Designing a minibinder against an HsdR N-terminal domain protein

The target is a Saprospiraceae protein containing the N-terminal domain of the type I restriction enzyme subunit HsdR.

Target sequence: MPLVFDLLPFARQLDFKYVNGEQRLFDLTRKTYLKVSPEEIVRQSLILKLVNDFSFPISRMKSEYEIYNNQLVKRIDLLIYNRKGMPLMIIETKAPSIKLNQKAIDQVVFYNNVIFAPWLMVANGSEALLASIDFETGKTTEFFEFPNNLNKL

Starting binder, 93 residues: MEELRELAEELREAAERRDVGEIAKANQPLYVALILAMGSSDLDYEKAREVVRQAEKVERLLKEGAPPEEIAREAIRAAELALKLVEEEEARQ

Folding the sequences together gives this model.
Amino acid sequence: MPLVFDLLPFARQLDFKYVNGEQRLFDLTRKTYLKVSPEEIVRQSLILKLVNDFSFPISRMKSEYEIYNNQLVKRIDLLIYNRKGMPLMIIETKAPSIKLNQKAIDQVVFYNNVIFAPWLMVANGSEALLASIDFETGKTTEFFEFPNNLNKL
Amino acid sequence: MEELRELAEELREAAERRDVGEIAKANQPLYVALILAMGSSDLDYEKAREVVRQAEKVERLLKEGAPPEEIAREAIRAAELALKLVEEEEARQ
């Protein structure tokens, strides 16, 4: 069952500007203005929540991390690193119209075989699926609240 | 729902003044808030989608440089739809 992961409080904080008559949305991780989309709105709102509510520094976040096996296999929406520079959390953001289910988390588990992040998340702007993975057993454990101390690892 | 109400009221006030700049400033965060809220299991998805489409129409009119009166009319409609959505959801809860 998804946990409540409310991004609405950040609606006023997103940084938009016009470029050639079209709105663009600032990407905090890449320091550039991107095309506006529902998915990008969710991603940037999520980044703000991680910074403001959970004290993750932007410098430990990477957007659009690409996994290759000769060709592009998967583009990871947001990868968060711990203090030692090791993968901490993979986050997949979804458009708000997409209901979160176990298949979404299972796909992140599949791609995590390359990254080895102990935390996995899928979020859509109001809800999230959050799980940890035990690499010795391969088992995932679902969480119903966001762990506050992850930023200190 | 209080955040959506406040944003919708700000858009309505800007539109009643026919202040295109203030309409643009108010329409953006309302659109964002609607996008972020649409995935909620407690919100009527189809009604929220209707409001989103109206906010997108306001943005298109702003981009095209439509007459201020047309922009204001459509912004009032967006704000009123958002307020109705909020009122209906509060009544159901």
């Amino acid at each position: 069952m998804p946990l409540v992961f409310d991004l609405l409080p950040f609606a006023r904080q997103l940084d938009f500007k016009y470029v050639n008559g079209e709105q663009r949305l600032f990407d905090l991780t890449r320091k550039t203005y991107l095309k506006v989309s529902p998915e990008e709105i969710v991603r940037q709102s999520l980044i703000l929540k991680l910074v403001n509510d959970f004290s993750f520094p932007i410098s430990r976040m990477k957007s659009e991390y690409e996994i290759y096996n000769n060709q592009l296999v998967k583009r990871i929406d947001l990868l968060i690193y711990n203090r030692k520079g090791m993968p901490l959390m993979i986050i997949e953001t979804k458009a708000p119209s997409i209901k979160l289910n176990q298949k979404a988390i299972d796909q992140v588990v599949f791609y995590n075989n390359v990254i080895f992040a102990p935390w996995l998340m899928v979020a859509n702007g109001s809800e999230a699926l959050l799980a940890s993975i035990d690499f010795e057993t391969g088992k995932t454990t679902e969480f119903f609240e966001f762990p506050n101390n992850l930023n200190k690892l | 729902m209080e955040e959506l109400r406040e944003l919708a009221e700000e858009l309505r006030e800007a539109a009643e003044r026919r202040d295109v700049g203030e309409i643009a400033k108010a329409n953006q965060p309302l659109y964002v808030a609607l996008i972020l809220a649409m995935g909620s299991s407690d919100l009527d998805y189809e009604k929220a989608r209707e409001v989103v489409r109206q906010a997108e129409k306001v943005e298109r009119l702003l981009k095209e440089g439509a007459p201020p009166e047309e922009i204001a009319r459509e912004a009032i409609r967006a704000a009123e739809l958002a307020l109705k959505l909020v009122e209906e959801e509060e009544a159901r809860q």

The target's site includes helical residues (Leu8, Ala11, Arg12, Pro38, Ile41), strand residues (Phe16, Tyr18, Gln23) and loop residues (Asp6, Leu7, Leu14, Pro96, Ser97). Every structure and binding effect here is computed rather than measured. Each candidate carries replacements in the binder and is compared with the baseline, the best design so far.

We begin with E6P, L7M and L36V. In the binder's first helix, Glu6 grazes target Arg12 and Leu7 rests against it. In the second, Leu36 fills a mostly hydrophobic patch of target Leu7, Leu8, Ala11, Ile41, Val42 and Ser45. Can this candidate out-bind the baseline?

Result: No, it is predicted to fall far short, with no reliable binding pose. Valine may underfill the patch, and proline may disrupt the first helix.

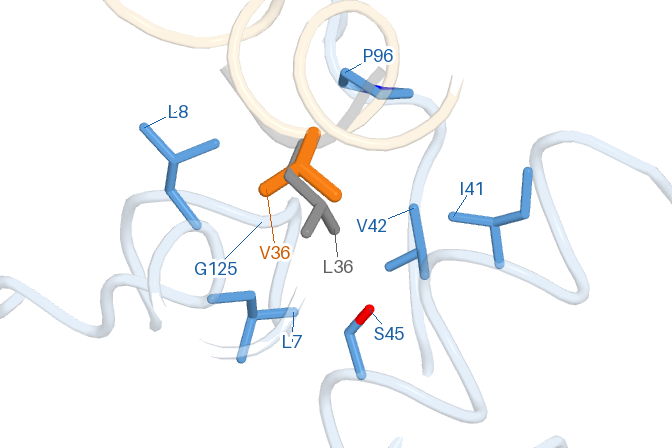
L36V near target Leu7, Leu8 and Ile41, with the old side chain gray, the new one orange and target residues blue. Dashes in these pictures mark polar contacts in a single prediction; the text counts only contacts that most of the models share.

L7A and L36A trim two of those same binder side chains, which touch target Arg12 and the hydrophobic patch respectively. Does binding survive intact?

Result: No, predicted binding weakens greatly, and no convincing complex forms. Alanine suits helices, so lost packing is the likelier cause.

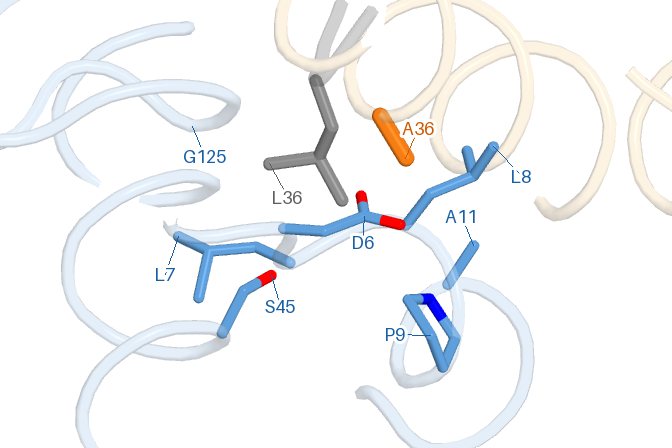
L36A, overlaid on the earlier pose, near target Leu7, Leu8 and Ala11.

Next come E9R, E56M, E59F and K63R. Binder Glu9 and Glu56 have no steady contacts. On the third helix, Glu59 hydrogen-bonds to target Tyr18 and touches Gln23, while Lys63 forms a salt bridge with target Glu22. Does the binder become less sticky?

Result: Yes, it is modelled as less sticky. Phe59 only brushes target Tyr18 and Gln23, and Arg63 brushes Gly21. The lost polar bonds probably outweigh a new contact between binder Ala33 and target Leu8.

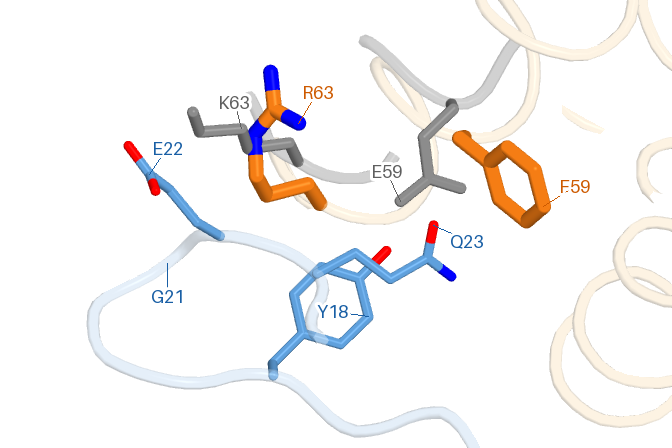
E59F and K63R near target Tyr18, Gly21, Glu22 and Gln23.

Consider Q28F, L36Q, Y45K and K63E. Binder Gln28 lies against target Phe16 and Tyr45 against target Ser97, while Leu36 fills its patch and Lys63 holds its salt bridge. Do these replacements affect binding?

Result: They seem to: predicted binding weakens sharply, leaving no dependable pose. Glutamine brings a polar group to a greasy surface, and Glu63 may repel target Glu22.

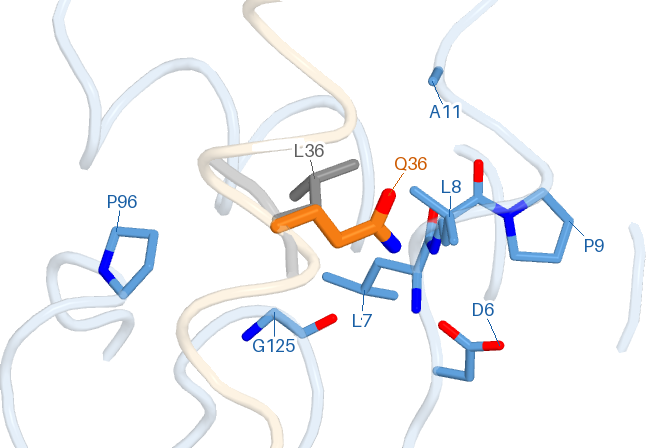
L36Q, overlaid on the earlier pose, near target Leu7, Leu8 and Ala11.

Binder Ala14 has no steady contact, Gln28 touches target Phe16, and Val32 nestles among target Ala11, Leu14, Phe16 and Ile41. The loop backbone at binder Ser40 hydrogen-bonds to target Ser126. If I introduce A14L, Q28W, V32L and S40G, does binding go down?

Result: Yes, predicted binding drops steeply, and the binder finds no clear placement. Larger side chains at 28 and 32 may crowd a close fit.

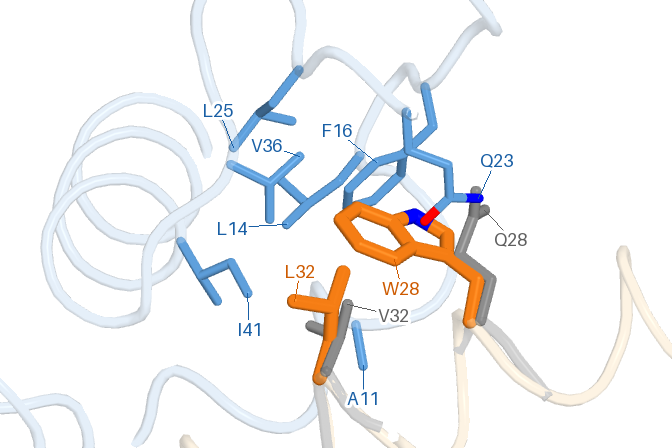
Q28W and V32L, overlaid on the earlier pose, near target Ala11, Leu14, Phe16 and Ile41.

Now take Q28F, L36N, D42L and K63E. Binder loop residue Asp42 has no steady partner; the other positions meet target Phe16, the hydrophobic patch and Glu22. Can this candidate beat the baseline?

Result: No, it is computed to fall far short, without a trustworthy pose. Small, polar asparagine seems ill suited to the patch, but this candidate shares Q28F and K63E with an earlier loss, so they are suspects too.

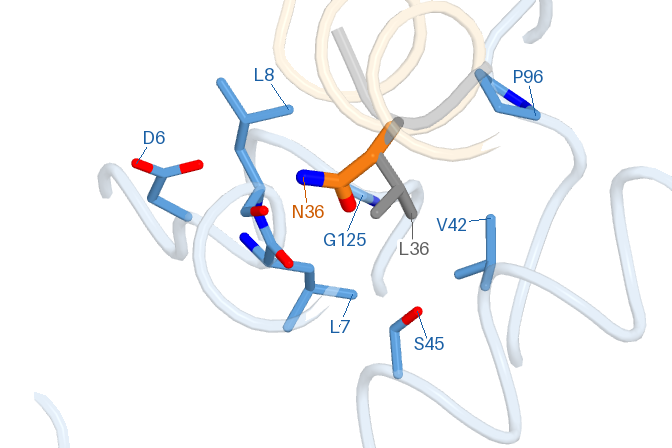
L36N, overlaid on the earlier pose, near target Leu7, Leu8 and Val42.

What about P29V and R60E? Binder Pro29, in the second helix, touches target Arg12, and Arg60 has no steady contact. Does binding survive?

Result: Yes, and it is predicted to improve, so both replacements enter the baseline. Val29 touches target Ala11 as well as Arg12; Glu60 has no steady partner, and binder Glu59 leaves target Gln23. Valine may help by extending the packing and restoring the backbone NH that proline lacks, though neither replacement is tested alone.

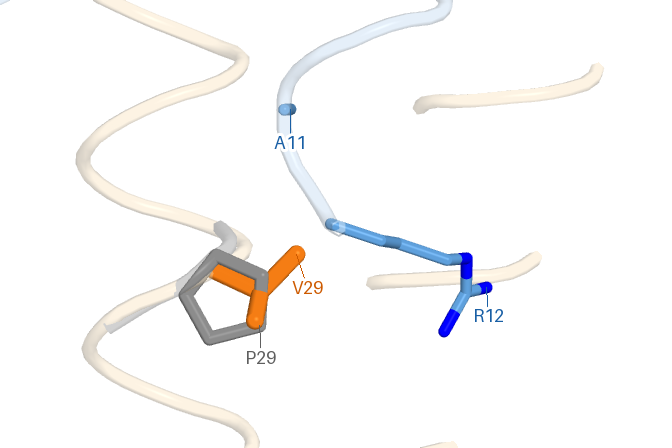
P29V beside target Ala11 and Arg12.

The next candidate carries L4I, I35H, M38F and Y45R. Binder Ile35 sits against target Pro38, Ile41 and Pro96. Binder Leu4 and Met38 graze target Leu8 and Pro96 respectively, and Tyr45 touches target Ser97. Is the binder now less sticky?

Result: Yes, much less in the prediction, which yields no reliable pose. A polar histidine ring may fit poorly on isoleucine's nonpolar seat.

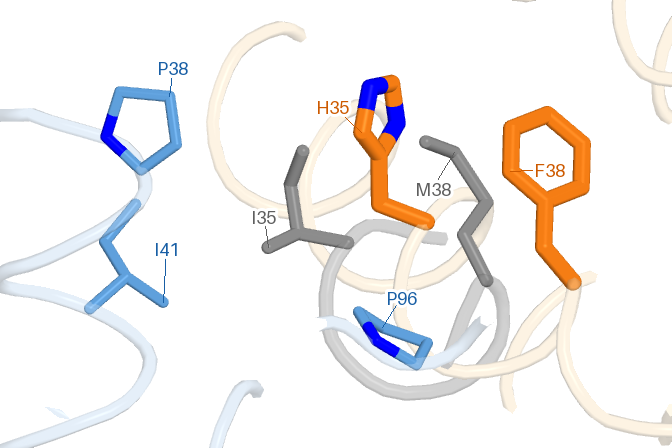
I35H and M38F near target Pro38, Ile41 and Pro96.

Try L4D, L7M, Y45I and E59K. The original binder residues graze target Leu8, rest on Arg12, touch Ser97 and hydrogen-bond to Tyr18, in that order. Is binding affected?

Result: It seems so: computed binding weakens greatly, with no convincing complex. Aspartate's charge beside target Leu8 may be costly, as may giving up the Tyr18 bond.

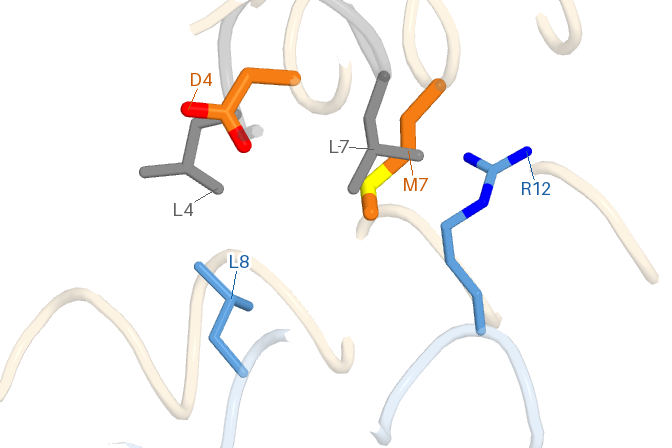
L7M and L4D near target Leu8 and Arg12.

Binder Glu3 touches target Leu8 and Glu6 grazes Arg12, while Glu59 and Lys63 still bond to target Tyr18 and Glu22. If I introduce E3K, E6V, E59N and K63F, does binding go down?

Result: No, predicted binding goes up, and this becomes the baseline. Lys3 forms a salt bridge with target Asp6, Val6 has no steady contact, and Asn59 and Phe63 both lean on target Tyr18.

The pose also shifts. Binder Gln28 now hydrogen-bonds to the backbone of target Ala11 and Leu14, and binder Tyr31 reaches target Phe16. The salt bridge from binder Glu10 to target Arg12 goes, as do the contacts of binder Val32 with Ile41 and binder Ile35 with Pro96. Aromatic packing and the new polar bonds plausibly repay these losses.

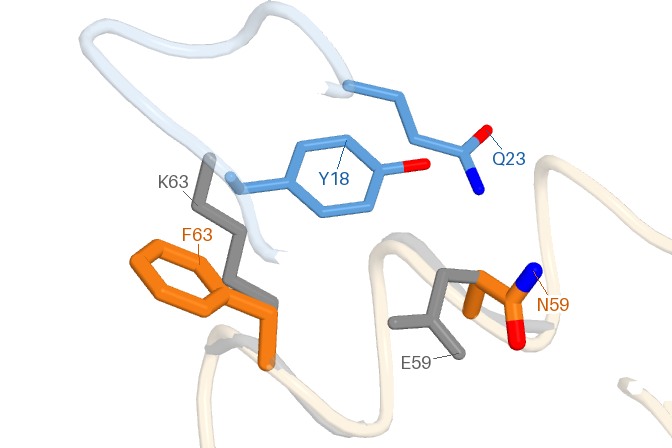
K63F and E59N near target Tyr18 and Gln23, with the old binder overlaid on the new pose.

Now make K25I and F63M. Binder Lys25 skims target Arg12, and Phe63 lies against target Tyr18. Can this candidate out-bind the baseline?

Result: No, its predicted binding is far weaker. Ile25 has no steady contact, while Met63 touches target Tyr18 and Gly21. The pose shifts again, restoring binder Glu10's salt bridge but losing Gln28's bonds to the target backbone and Tyr31's contact with target Phe16. A ring at 63 may help hold the favored arrangement.

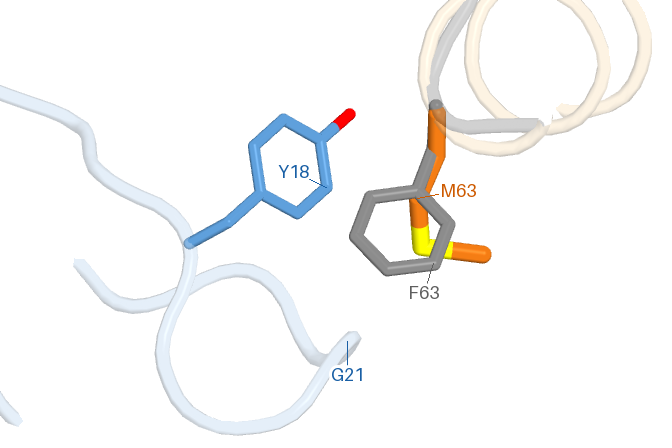
F63M near target Tyr18 and Gly21, with the old binder overlaid on the new pose.

Take L36Y, E56R, E60K and F63Y. In the baseline's pose, binder Leu36 touches target Leu7, Glu56 skims target Tyr18 and Gln23, and Glu60 and Phe63 rest on Tyr18. Does binding come through intact?

Result: No, it weakens greatly in the model. Yet Tyr36 spreads across the hydrophobic patch and hydrogen-bonds to target Ser45, Lys60 keeps Tyr18, and Tyr63 adds target Lys17. Arg56 skims only Gln23, and binder Tyr31 loses target Ile41. These contacts do not explain so large a decline.

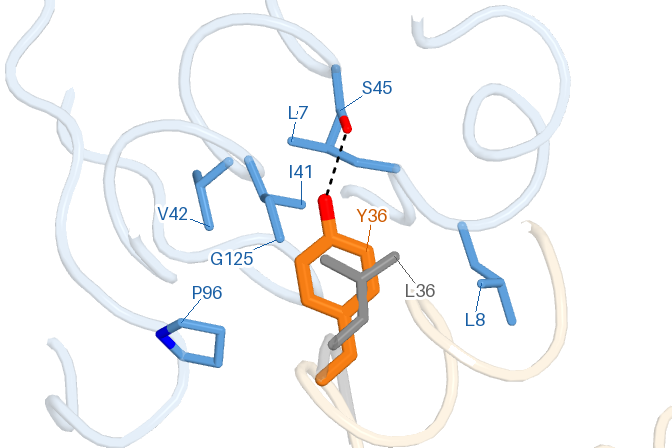
L36Y near target Leu7, Leu8, Ile41 and Ser45.

Then come M38E, L43I and F63Y. Binder Met38 and loop residue Leu43 have no steady contacts, and Phe63 rests on target Tyr18. Does the binder lose stickiness?

Result: No, it is predicted to become stickier, and all three join the baseline. Tyr63 keeps the aromatic contact, Glu38 brushes target Pro38, Pro96 and Ser97, and Ile43 has no steady partner. The gain has no obvious source, but it suggests F63Y alone does not account for the previous loss.

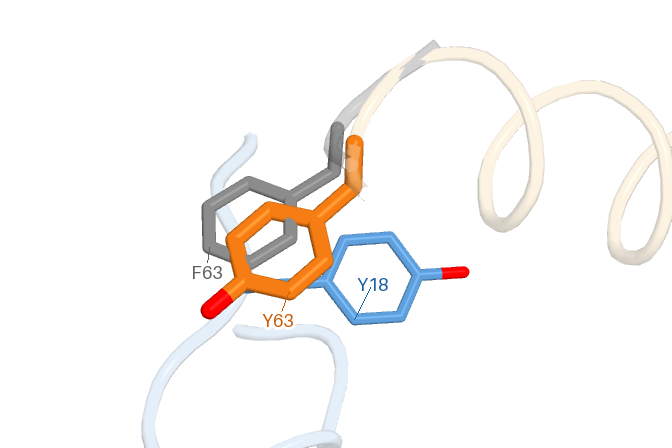
F63Y beside target Tyr18.

Consider L7Q, I35Q, N59A and E60K. Binder Leu7 now touches target Leu8, and Ile35 touches target Pro38 and Ile41. Binder Asn59 and Glu60 lie against target Tyr18, with Glu60's backbone hydrogen-bonded to it. Does binding change?

Result: It seems to: predicted binding weakens. Gln7 lets go of Leu8, Gln35 keeps only Ile41, Ala59 just brushes Tyr18 and Gln23, and Lys60 touches Tyr18 without the hydrogen bond. Several small losses probably add up.

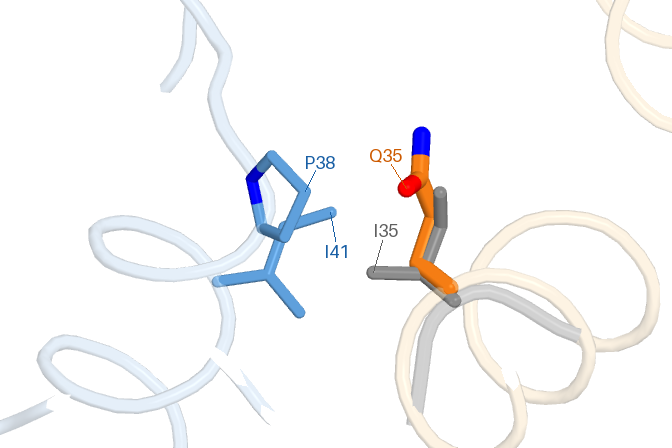
I35Q near target Pro38 and Ile41.

Binder Ile35 sits on target Pro38 and Ile41, and binder Glu38 skims target Pro38, Pro96 and Ser97. If I introduce I35F and E38F, does binding go down?

Result: Yes, computed binding drops sharply. Phe35 adds target Val36 and Ser37, and Phe38 still only skims its neighbors. Binder Tyr31 and Leu36 gain contacts, but Asn59 loses target Tyr18. The bulky rings may disturb the fit, so touching more residues need not help.

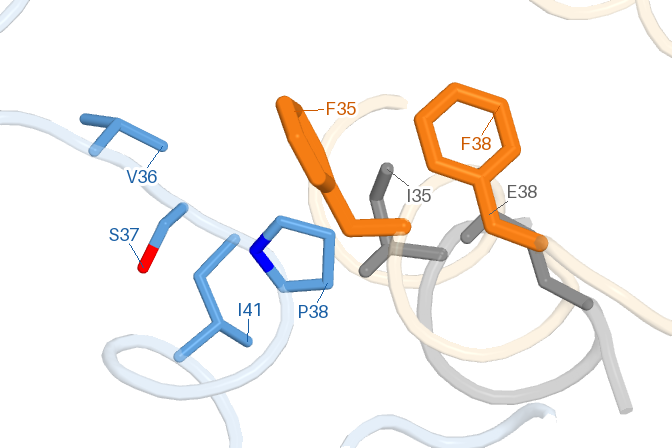
I35F and E38F near target Val36, Ser37, Pro38 and Ile41.

Try E38D and G39L, where the second helix ends. Binder Glu38 and Gly39 both graze target Pro96 and Ser97, with Glu38 also near target Pro38 and Gly39 near Lys99. Can this candidate outdo the baseline?

Result: No, it is predicted to fall short. Asp38 only grazes Pro96 and Ser97, and Leu39 has no steady contact. Glycine may permit a turn that leucine strains.

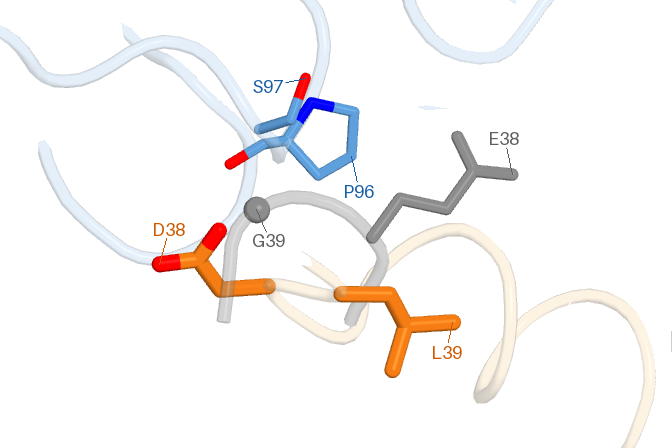
G39L and E38D near target Pro96 and Ser97, with the old binder overlaid on the new pose.

Now take Q28S, Y31M, V32M and I35M, along the second helix. Binder Gln28 bonds to the backbone of target Ala11, Arg12 and Leu14. It shares target Phe16 with Tyr31 and Val32; Val32 also touches Ala11 and Leu14, and Ile35 touches target Pro38 and Ile41. Does binding survive?

Result: No, predicted binding weakens greatly, and no dependable pose remains. Serine is probably too short for those bonds, and flexible methionines may reproduce the packing poorly.

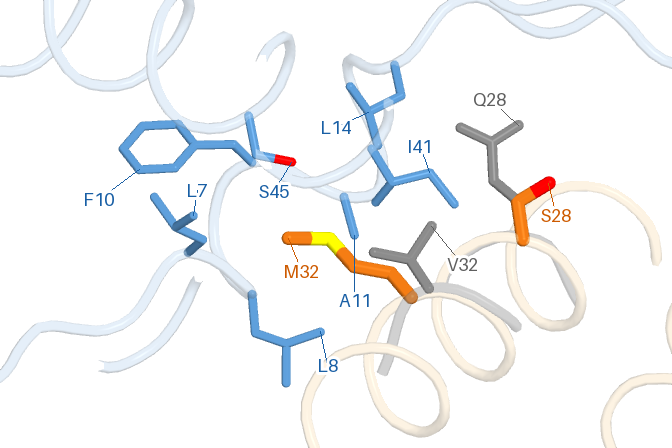
V32M and Q28S, overlaid on the earlier pose, near target Ala11, Leu14 and Ile41.

The best design therefore carries E3K, E6V, P29V, M38E, L43I, E59N, R60E and K63Y. It is predicted to bind far better than the start, with a confidently modelled interface.

Final sequence: MEKLRVLAEELREAAERRDVGEIAKANQVLYVALILAEGSSDIDYEKAREVVRQAEKVNELLYEGAPPEEIAREAIRAAELALKLVEEEEARQ

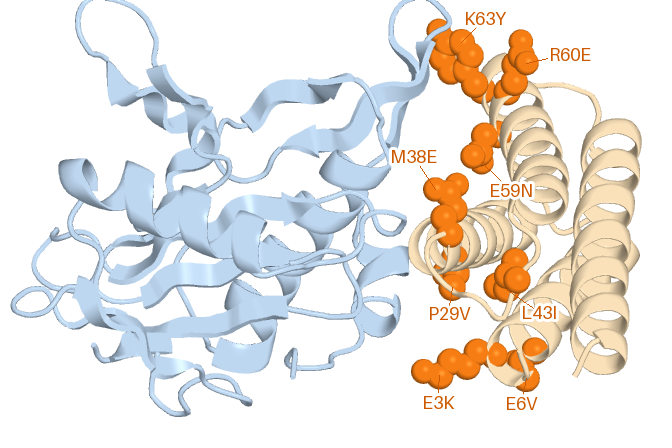
The whole final complex, with the target pale blue, the binder pale orange and side chains that differ from the start as orange spheres.

What does this target want? Because replacements come in groups, the lessons for single positions are inferences. The predictions favor a second helix with Gln28 bonding to the target backbone, Tyr31 against target Phe16, and aliphatic Val29, Val32, Ile35 and Leu36 along the nonpolar surface. On the first helix they favor Lys3 opposite target Asp6 and Leu7 against target Leu8. On the third, they favor Asn59, Glu60 and an aromatic residue at 63 around target Tyr18.

The predictions argue against resizing binder residues 28, 32, 35 or 36, putting polar groups at 35 or 36, and giving up Gly39 or the ring at 63. A snug fit appears to matter more to this target than extra contacts from bulkier side chains.